# Shaping a minibinder against a LysR substrate-binding domain

A phenylalanine projects from a helix near the end of our target, a LysR substrate-binding domain-containing protein from Massilia. Around it lies a greasy patch, with a strand running alongside, and a 63-residue minibinder starts out draped over both. Every structure and outcome here comes from a model's prediction, with nothing measured at the bench.

Target sequence: MHVAPFGAPVRFMPVASPAYLAARGTPQTPDDLRQHQCIRMRMQSGKIYRWEFARHGQAFALDVPGALILNQVGLMAEAALAGRGIAYVPDTTVRDHLQEGRLVPLLQDWCQPSSELAMYYPGHRHVPAALRAFIEVLQEVYAPA

Starting binder: MTEQELKNIAEESARRVRERFGVPAIVEKDDSNNPATEQAEYKFRVTLFLSSGGTMPVTVFYR

Predicted starting complex, target first:
């Protein structure tokens, strides 16, 4: 079985304000997040979004601690700007804040490009022509350049 | 992204693959429990009908 992204690449990353990091320290590994105030996201399903990282090419997900739970990435970025904790957000959501130094990117060596959109299908030794055709079409429909 | 937006992507993709490549395809909402898609907000299954007579299910999902 395979999971493959098909949308434009986006990098989710932990971010925090410089003031938060001065007070609480900078996490050096994903495990260090257990000792931080993480701003968590409740998905529409009601489940809490697990933060995704990779080590030596092996992806893993982490349940992070934190009392603040929000349901919009923009609100999570605002909470991080206010020093309320570490938020896990797409780089595009916070690009200006990163460039201006209002938010600091964290754990970058553990973050890999991904996509909010993906497909899941049975694994094959050789990809059937029909599947190759569908993947081509799907990419055209989603992301017209 | 909304559920309707993802559905539209799946249905338009199925329409184009039928028209351009002659591959029969159907789209249905995917309510299955699957660890590979456990963080998905929305998912739709596109079933491709292979010339060999088998099928290839492809789940398109938003996470």
């Amino acid at each position: 079985m395979h999971v493959a992204p098909f949308g434009a690449p986006v990098r989710f990353m932990p971010v925090a304000s410089p003031a938060y990091l001065a007070a609480r320290g900078t996490p050096q590994t994903p495990d260090d997040l257990r000792q931080h105030q993480c701003i968590r996201m409740r998905m529409q399903s009601g489940k809490i979004y697990r933060w995704e990282f990779a080590r030596h090419g092996q992806a893993f997900a982490l349940d992070v601690p934190g009392a603040l739970i929000l349901n919009q990435v923009g609100l999570m970025a605002e909470a991080a700007l206010a020093g309320r904790g570490i938020a896990y957000v797409p780089d595009t959501t916070v690009r200006d804040h990163l460039q201006e130094g209002r938010l600091v990117p964290l754990l970058q060596d553990w973050c890999q490009p991904s996509s909010e959109l993906a497909m899941y299908y049975p694994g094959h030794r050789h990809v059937p022509a029909a599947l190759r055709a569908f993947i081509e079409v799907l990419q055209e429909v989603y992301a017209p350049a | 992204m909304t559920e309707q937006e993802l559905k539209n992507i799946a249905e338009e993709s199925a329409r184009r693959v039928r028209e351009r490549f002659g591959v029969p395809a159907i789209v249905e909402k995917d309510d299955s429990n699957n660890p590979a898609t456990e963080q998905a907000e929305y998912k739709f299954r596109v079933t491709l009908f292979l010339s060999s007579g088998g099928t290839m299910p492809v789940t398109v999902f938003y996470r």

That phenylalanine is the target's Phe134. The binder lays its helix against the Phe134 helix, pairs its third strand with the target's Ala118 and Tyr120, and reaches toward the target's Arg50 and Glu52 with a loop.

In each round, a script mutates the template, meaning the best design so far. Mutated residues always belong to the binder, and the partners they touch belong to the target.

## Round 1: Position 41

We begin with leucine in place of Glu41, a second-strand residue that rests against the target's Met43 and Gln44 and hydrogen-bonds to the Gln44 backbone.

With leucine, the binder is predicted to hold the target more firmly, and this becomes the template. Leu41 settles among the target's Phe12, Met41 and Tyr49. These largely nonpolar neighbours probably suit a hydrocarbon better than a carboxylate, which is costly to pull out of water.

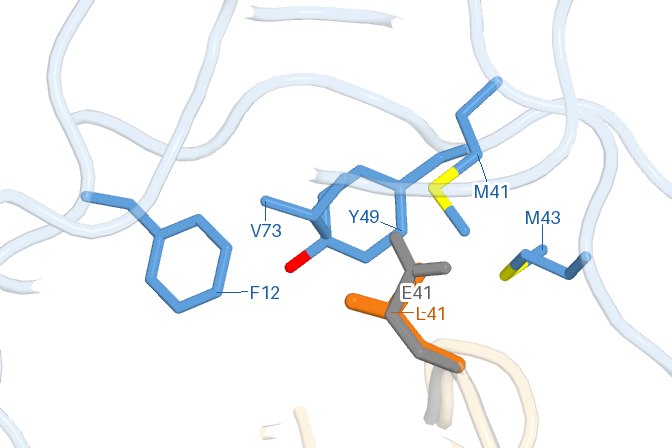
Leucine (orange) in place of Glu41 (gray, from the old binder laid onto the new pose), with the target's Phe12, Met41, Met43 and Tyr49 in blue. Here and below, any dashes link polar atoms that lie close in one sampled model; the text counts only contacts that most of the models share.

## Round 2: Positions 1, 61 and 63

Next come leucine in place of Met1, glutamine in place of Phe61 and phenylalanine in place of Arg63. Met1 touches the target's Glu116 and Leu117, Phe61 lies along Ala118, Met119 and Tyr120, and the terminal Arg63 forms a salt bridge with Glu52.

Swapped into the template, the trio severely impairs predicted binding. Leu1 keeps only Leu117. Gln61 stays paired with Ala118 but leaves Met119 and Tyr120, while Phe63 finds Phe12 and gives up the salt bridge. Lost aromatic cover and lost charge pairing are both plausible causes.

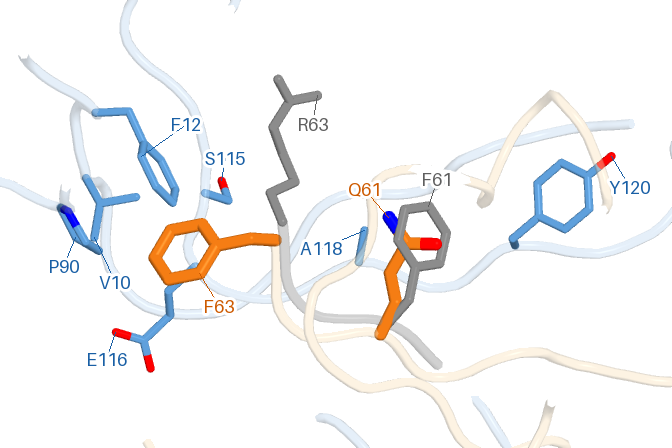
Glutamine in place of Phe61 and phenylalanine in place of Arg63, with the target's Phe12, Glu116, Ala118 and Tyr120.

## Round 3: Position 39

This round puts asparagine in place of Gln39, a loop residue that leans on the target's Arg50 and hydrogen-bonds to its backbone and to Glu52.

The asparagine variant is a weaker predicted binder than the template. Asn39 keeps the Glu52 bond but loses Arg50. One carbon shorter, it may struggle to reach both partners in this version of the binder.

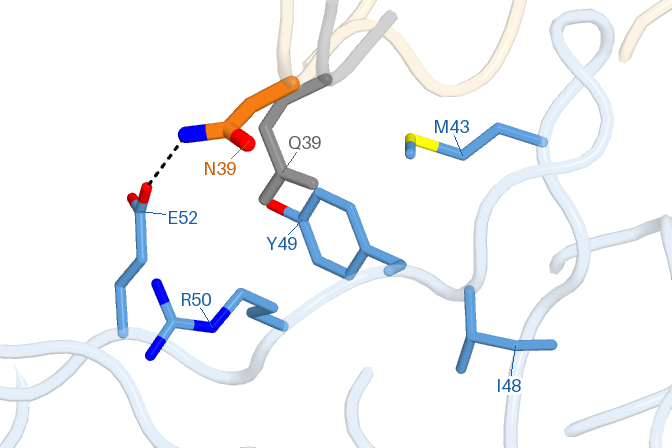
Asparagine in place of Gln39, near the target's Tyr49, Arg50 and Glu52.

## Round 4: Positions 35 and 56

We try glutamate in place of Pro35 and tyrosine in place of Met56. Pro35 sits in a loop with no lasting target contact, while Met56, on the third strand, touches the target's Pro122, His124, Pro128 and Leu131.

With both mutations, the modelled binder holds the target more firmly, so both join the template. Tyr56 keeps methionine's partners, adds Tyr121 and hydrogen-bonds to the Pro122 backbone. Flat rings stack well on prolines, making tyrosine the likelier contributor, though Glu35, still out of contact, could act through the loop's shape.

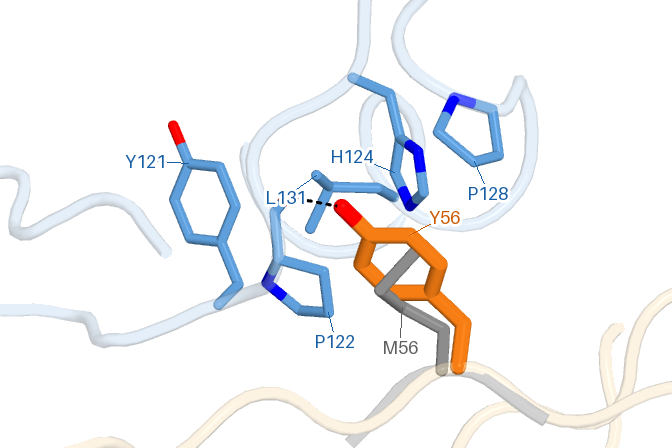
Tyrosine in place of Met56, among the target's Tyr121, Pro122, His124, Pro128 and Leu131.

## Round 5: Positions 12, 29 and 39

Now we have leucine in place of Glu12, proline in place of Lys29 and, again, asparagine in place of Gln39. Glu12, in the helix, touches the target's Val141, and Lys29, on the first strand, touches Gln44. Gln39 engages Tyr49, Arg50 and Glu52.

Swapped into the template, this set boosts predicted binding, and all three are carried forward. Leu12 gives Val141 a nonpolar partner, Pro29 only grazes Gln44, and Asn39 now makes all of glutamine's contacts. Asparagine's reach evidently depends on its surroundings, and no single mutation can claim the gain.

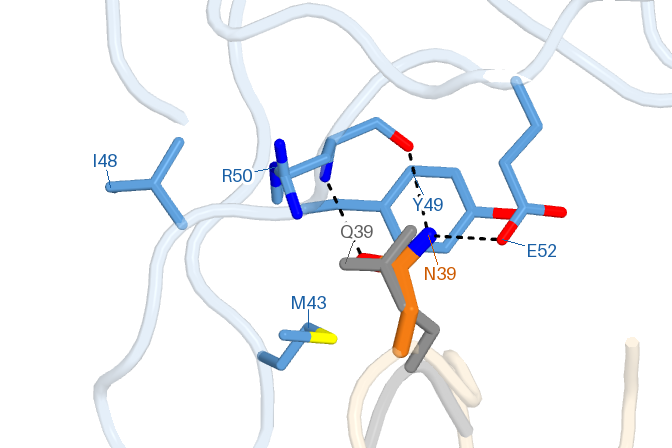
Asparagine in place of Gln39, beside the target's Tyr49, Arg50 and Glu52.

## Round 6: Position 23

Here it is alanine in place of Val23, which touches the target's Ala130 from the loop after the binder's helix.

The alanine variant is about level with the template in predicted binding, so the template stays. Ala23 hardly reaches Ala130, suggesting that this peripheral contact contributes little.

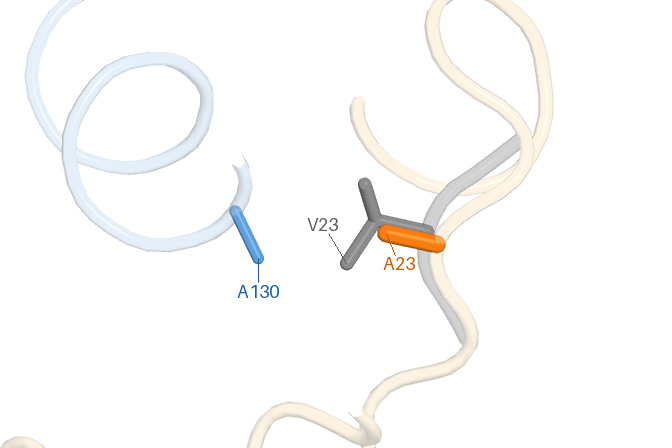
Alanine in place of Val23, opposite the target's Ala130.

## Round 7: Positions 62 and 63

The mutations are histidine in place of Tyr62 and serine in place of Arg63. Tyr62 nestles against the target's Phe12, Pro90, Glu116 and Leu117. Arg63 touches Phe12, bridges to Glu52 and pairs backbones with Glu116.

With these two, the binder is expected to hold the target far less firmly. His62 retains only Phe12 and Leu117, and Ser63 trades arginine's contacts for a hydrogen bond to the Ser115 backbone. Smaller side chains probably leave this end poorly anchored.

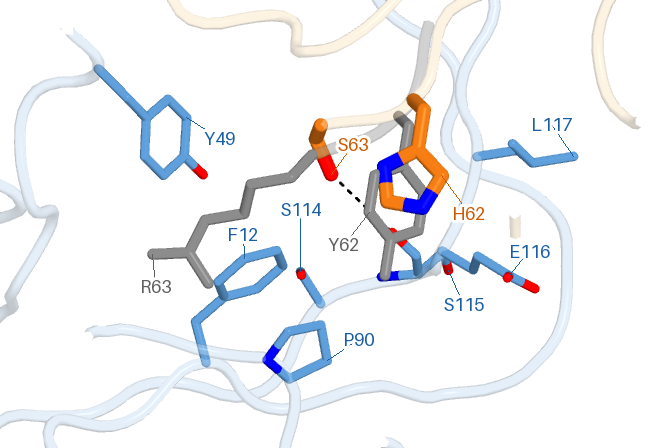
Histidine in place of Tyr62 and serine in place of Arg63, with the target's Phe12, Pro90, Ser115, Glu116 and Leu117.

## Round 8: Positions 13, 20 and 34

We put histidine in place of Ser13, tyrosine in place of Arg20 and valine in place of Asn34. In the helix, Ser13 sits against the target's Phe134 and Leu138, and Arg20 forms salt bridges with Glu136 and Glu140. The loop residue Asn34 touches Tyr120.

Swapped in together, they sharply impair computed binding. The model cannot place this binder reliably, so there are no contacts to interpret. Histidine may crowd the gap between the helices, and tyrosine cannot replace arginine's charge.

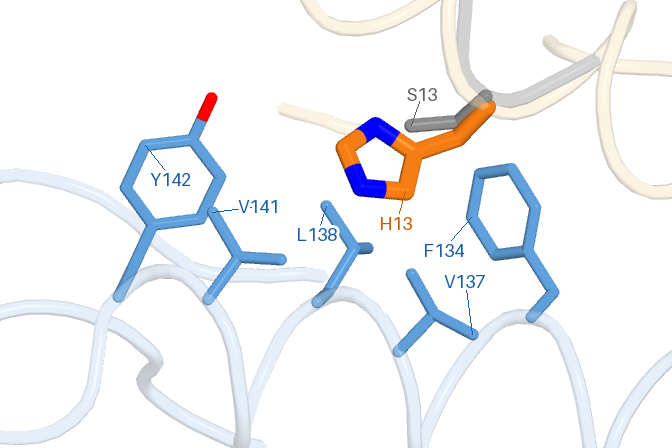
Histidine in place of Ser13, with the target's Phe134, Val137, Leu138 and Val141.

## Round 9: Positions 21, 34 and 60

This round brings isoleucine in place of Phe21, tyrosine in place of Asn34 and glutamine in place of Val60. Phe21, in the helix, covers the target's Ala133 and Val137, and Asn34 touches Tyr120. Val60 points from the third strand toward Phe6, Phe134 and Leu138.

The variant is a much weaker predicted binder than the template. Ile21 shifts to Ala130 and Ala133, Tyr34 still meets Tyr120, and Gln60 keeps only Leu138. A polar amide in that oily pocket is a likely culprit, though it is not tested alone.

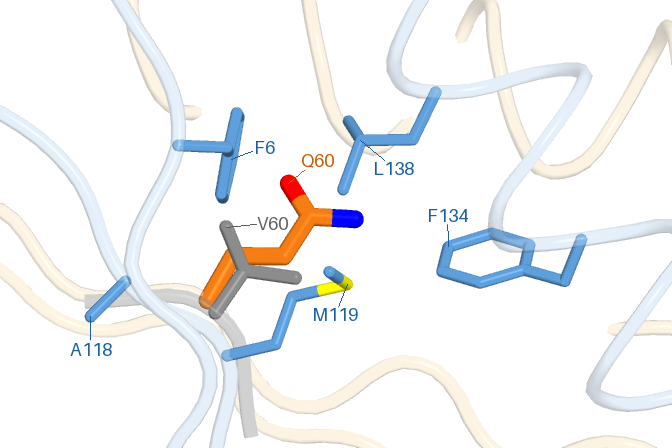
Glutamine in place of Val60, facing the target's Phe6, Phe134 and Leu138.

## Round 10: Positions 13, 29 and 37

Next are asparagine in place of Ser13, tryptophan in place of Pro29 and histidine in place of Thr37. Ser13 adjoins the target's Phe134 and Leu138, Pro29 brushes Gln44, and the loop residue Thr37 rests on Tyr120.

With these three, the predicted hold is far less firm, and the binder's placement is too uncertain to read. Both variants that enlarge Ser13 end this way, hinting at tight space, but each carries other mutations.

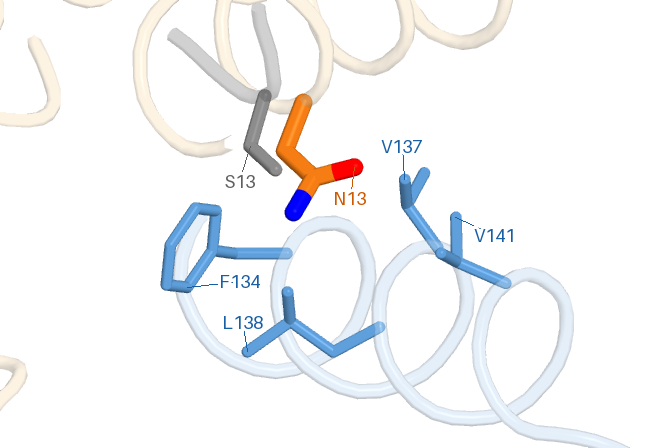
Asparagine in place of Ser13, with the target's Phe134, Val137, Leu138 and Val141.

## Round 11: Positions 12 and 20

We try alanine in place of Leu12, which touches the target's Val141, and tyrosine in place of Arg20, the partner of Glu136 and Glu140.

Swapped into the template, the pair badly impairs modelled binding. Ala12 leaves Val141 and just skims Val137, while Tyr20 finds no consistent partner. The helix seems to lose a nonpolar foothold and its charge pairing at once.

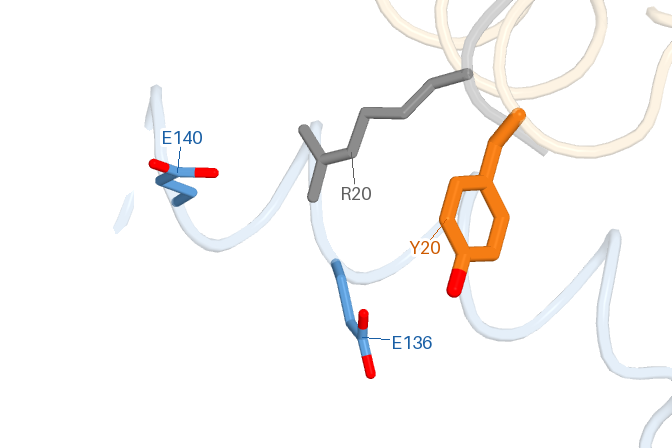
Tyrosine in place of Arg20, near the target's Glu136 and Glu140.

## Round 12: Positions 41 and 63

Here we have glutamate in place of Leu41 and glutamine in place of Arg63. Leu41 sits among the target's Phe12, Met41 and Tyr49, while Arg63 contacts Phe12, Glu52 and Glu116.

This variant is computed to be a far weaker binder than the template. Glu41 makes only glancing contact with Met43 and Gln44. Gln63 bonds to the Ser115 and Glu116 backbones but loses Phe12 and Glu52. The result agrees with round 1's preference for leucine, and the missing salt bridge may add to the damage.

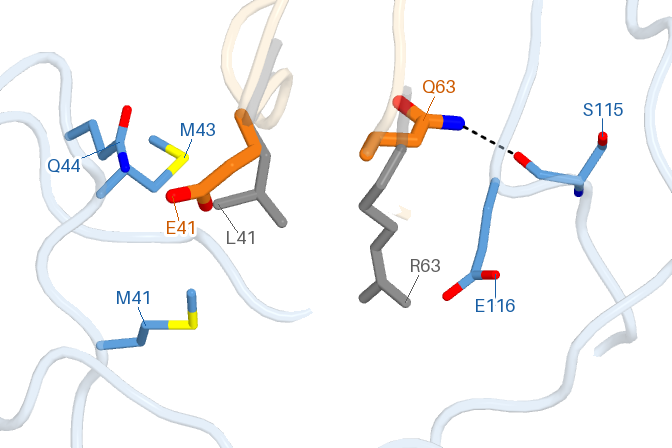
Glutamate in place of Leu41 and glutamine in place of Arg63, the old binder laid onto the new pose, with the target's Met41, Met43, Gln44, Ser115 and Glu116.

## Round 13: Position 56

The mutation is phenylalanine in place of Tyr56, which lies against the target's Pro122, Pro128 and Leu131 and hydrogen-bonds to the Pro122 backbone.

With phenylalanine, the binder is predicted to hold the target about as firmly, and the template keeps tyrosine. Phe56 loses the hydrogen bond but keeps those neighbours and also touches Tyr121 and His124. The ring appears to matter more than the hydroxyl.

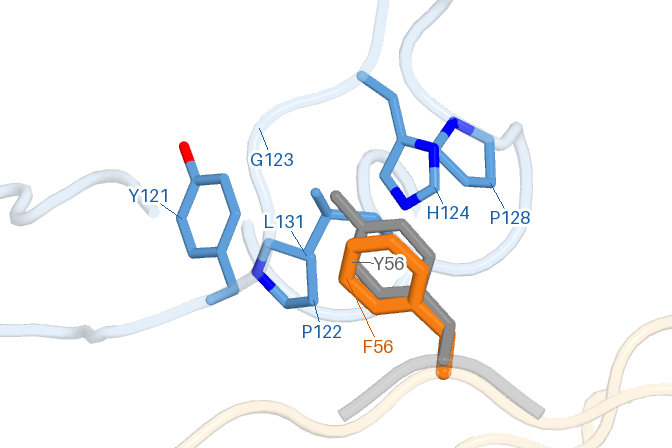
Phenylalanine in place of Tyr56, among the target's Tyr121, Pro122, His124, Pro128 and Leu131.

## Round 14: Positions 1 and 42

We put leucine in place of Met1, now touching the target's Leu117 and Tyr142, and threonine in place of Tyr42, a second-strand neighbour of the target's Met41.

Swapped in, these greatly impair predicted binding. Leu1 misses Tyr142, and Thr42 hydrogen-bonds to Gln44 instead of touching Met41. The binder's Leu41 and Tyr62 also come away from the target's Phe12, so the disturbance seems to spread beyond the mutated sites.

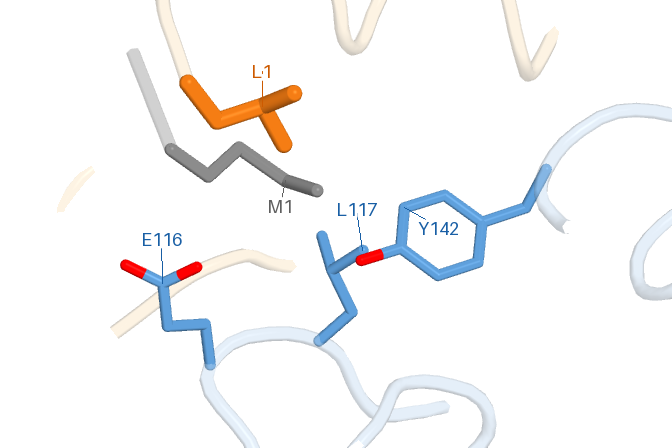
Leucine in place of Met1, with the target's Glu116, Leu117 and Tyr142.

## Round 15: Positions 39 and 56

This round has glutamine in place of Asn39 and methionine in place of Tyr56. Asn39 engages the target's Tyr49, Arg50 and Glu52, and Tyr56 covers Pro122, Pro128 and Leu131.

The variant is a weaker predicted binder than the template. Gln39 reproduces asparagine's contacts, while Met56 keeps tyrosine's neighbours, adds His124 and loses the hydrogen bond. Since phenylalanine manages without that bond, the missing ring is the more likely explanation, although position 39 changes too.

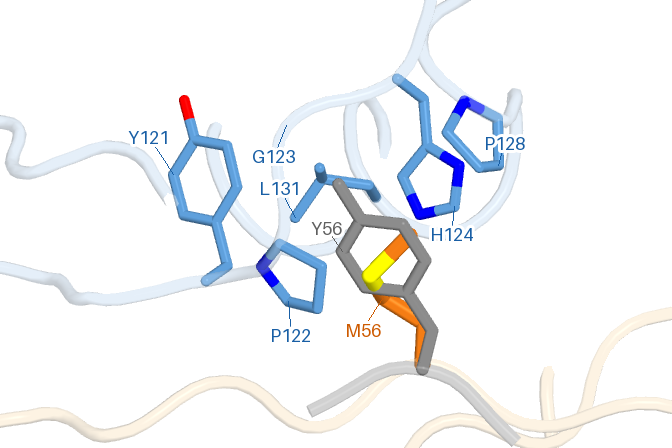
Methionine in place of Tyr56, with the target's Pro122, His124, Pro128 and Leu131.

## Round 16: Positions 12, 48 and 50

Now come proline in place of Leu12, methionine in place of Leu48 and phenylalanine in place of Leu50. Leu12 meets the target's Val141. On the second strand, Leu48 touches Ala130, Leu131 and Phe134, and Leu50 only just reaches Pro128 and Ala130.

With these mutations, the modelled hold is much less firm. Phe50 makes fuller contact with its partners, but Met48 loses Phe134 and Pro12 has no stable contact. Proline lacks the backbone NH that a helix relies on, so it may also distort the binder.

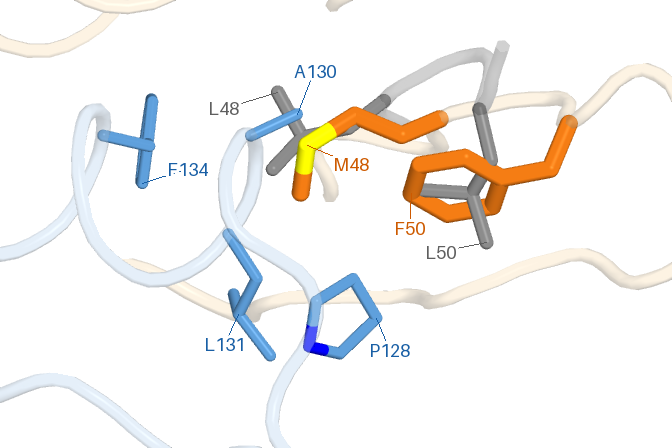
Methionine in place of Leu48 and phenylalanine in place of Leu50, with the target's Pro128, Ala130, Leu131 and Phe134.

## Round 17: Positions 39, 60 and 61

We try tyrosine in place of Asn39, methionine in place of Val60 and glutamine in place of Phe61. Asn39 bonds to the target's Arg50 and Glu52, Val60 touches Phe6, Phe134 and Leu138, and Phe61 spans Ala118 to Tyr120.

Swapped into the template, they steeply reduce predicted binding. Tyr39 holds only Arg50, Met60 loses Phe6, and Gln61 again keeps just Ala118. As in round 2, backbone pairing survives, which suggests it is not enough without well-fitted side chains.

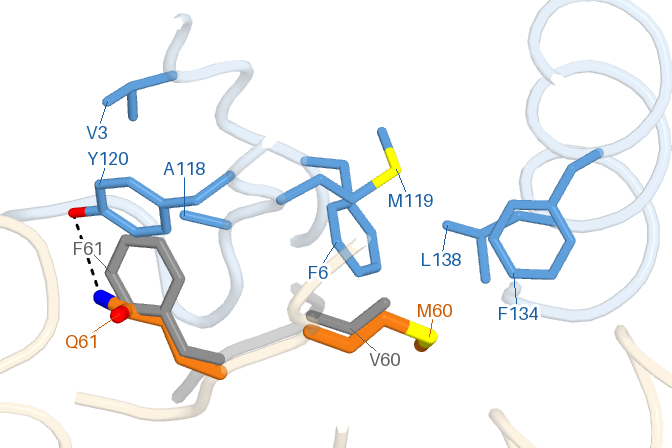
Methionine in place of Val60 and glutamine in place of Phe61, with the target's Phe6, Ala118, Met119, Tyr120, Phe134 and Leu138.

## Round 18: Position 20

Here it is lysine in place of Arg20, the helix residue that pairs with the target's Glu136 and Glu140.

The lysine variant is much the same as the template in predicted binding, and arginine stays. Lys20 bridges to the same glutamates, so a positive charge on a long side chain seems sufficient.

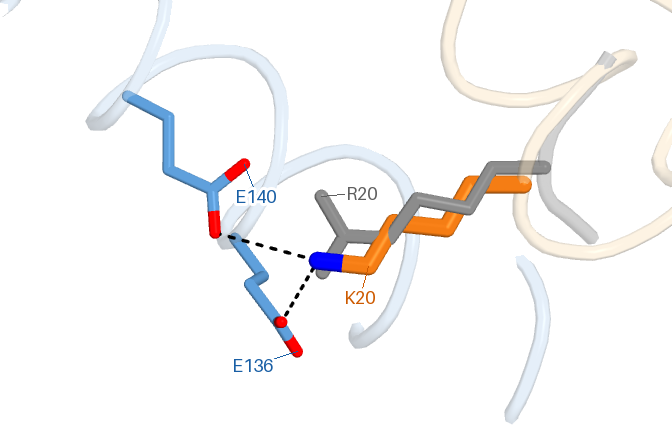
Lysine in place of Arg20, facing the target's Glu136 and Glu140.

## Round 19: Positions 46 and 60

The mutations are tyrosine in place of Val46 and leucine in place of Val60. Both valines meet the target's Phe134 from the binder's sheet, and Val60 also touches Phe6 and Leu138.

With this pair, the binder is predicted to hold the target far less firmly, and no trustworthy arrangement emerges. Both replacements are larger, so overfilling the space around Phe134 is a reasonable guess.

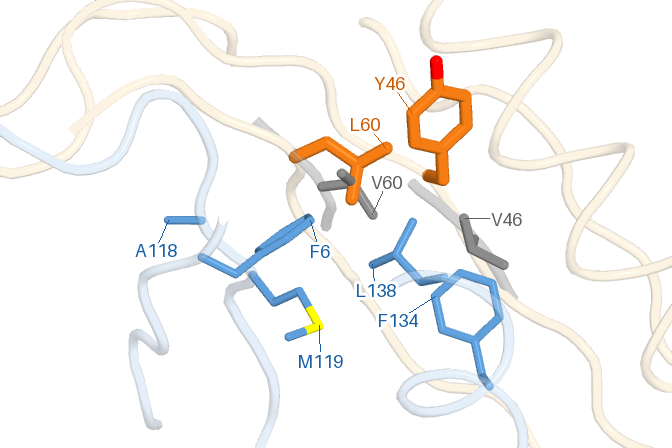
Tyrosine in place of Val46 and leucine in place of Val60, the variant laid onto the earlier design's pose, with the target's Phe6, Phe134 and Leu138.

## The best design

The round 5 template finishes on top, carrying Leu12, Pro29, Glu35, Asn39, Leu41 and Tyr56. Its predicted binding is far better than the starting design's, and its interface is modelled with confidence.

Final binder: MTEQELKNIAELSARRVRERFGVPAIVEPDDSNNEATENALYKFRVTLFLSSGGTYPVTVFYR

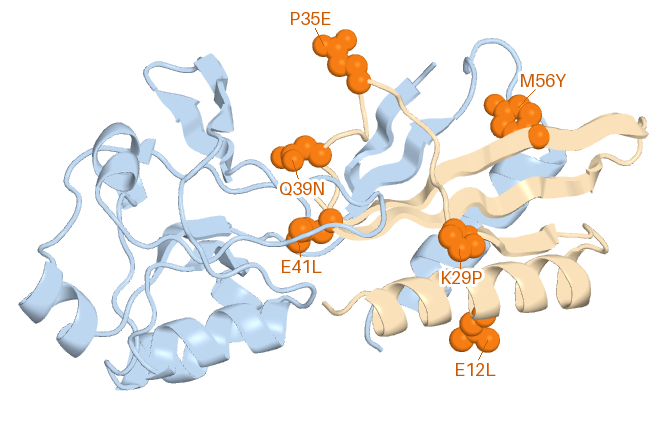
The final complex, with the target pale blue, the binder pale orange and the side chains that differ from the start as orange spheres.

## What this target wants

The predictions favor a snug, mostly nonpolar fit around the target's Phe134, supplied by the binder's Ser13, Val17, Val46, Leu48 and Val60. Beside it, the binder's Thr59 and Phe61 pair backbones with the target's strand, and the Phe61 ring covers Met119 and Tyr120.

The clearest preference is for leucine over glutamate at binder position 41, against the target's Phe12, Met41 and Tyr49. Position 56 appears to want an aromatic ring, tyrosine or phenylalanine, and position 20 accepts either arginine or lysine opposite the target's glutamates. Position 39 suits an amide that reaches both Arg50 and Glu52, with the better length depending on context. Position 23 tolerates trimming.

The remaining advice rests on combined mutations and is less certain. The predictions favor keeping the binder's Met1, Leu12, Tyr42, Tyr62 and Arg63. They argue against extra bulk at positions 13, 46 and 60, glutamine at 60 or 61, proline within the helix, and giving up the positive charge at 20 or 63.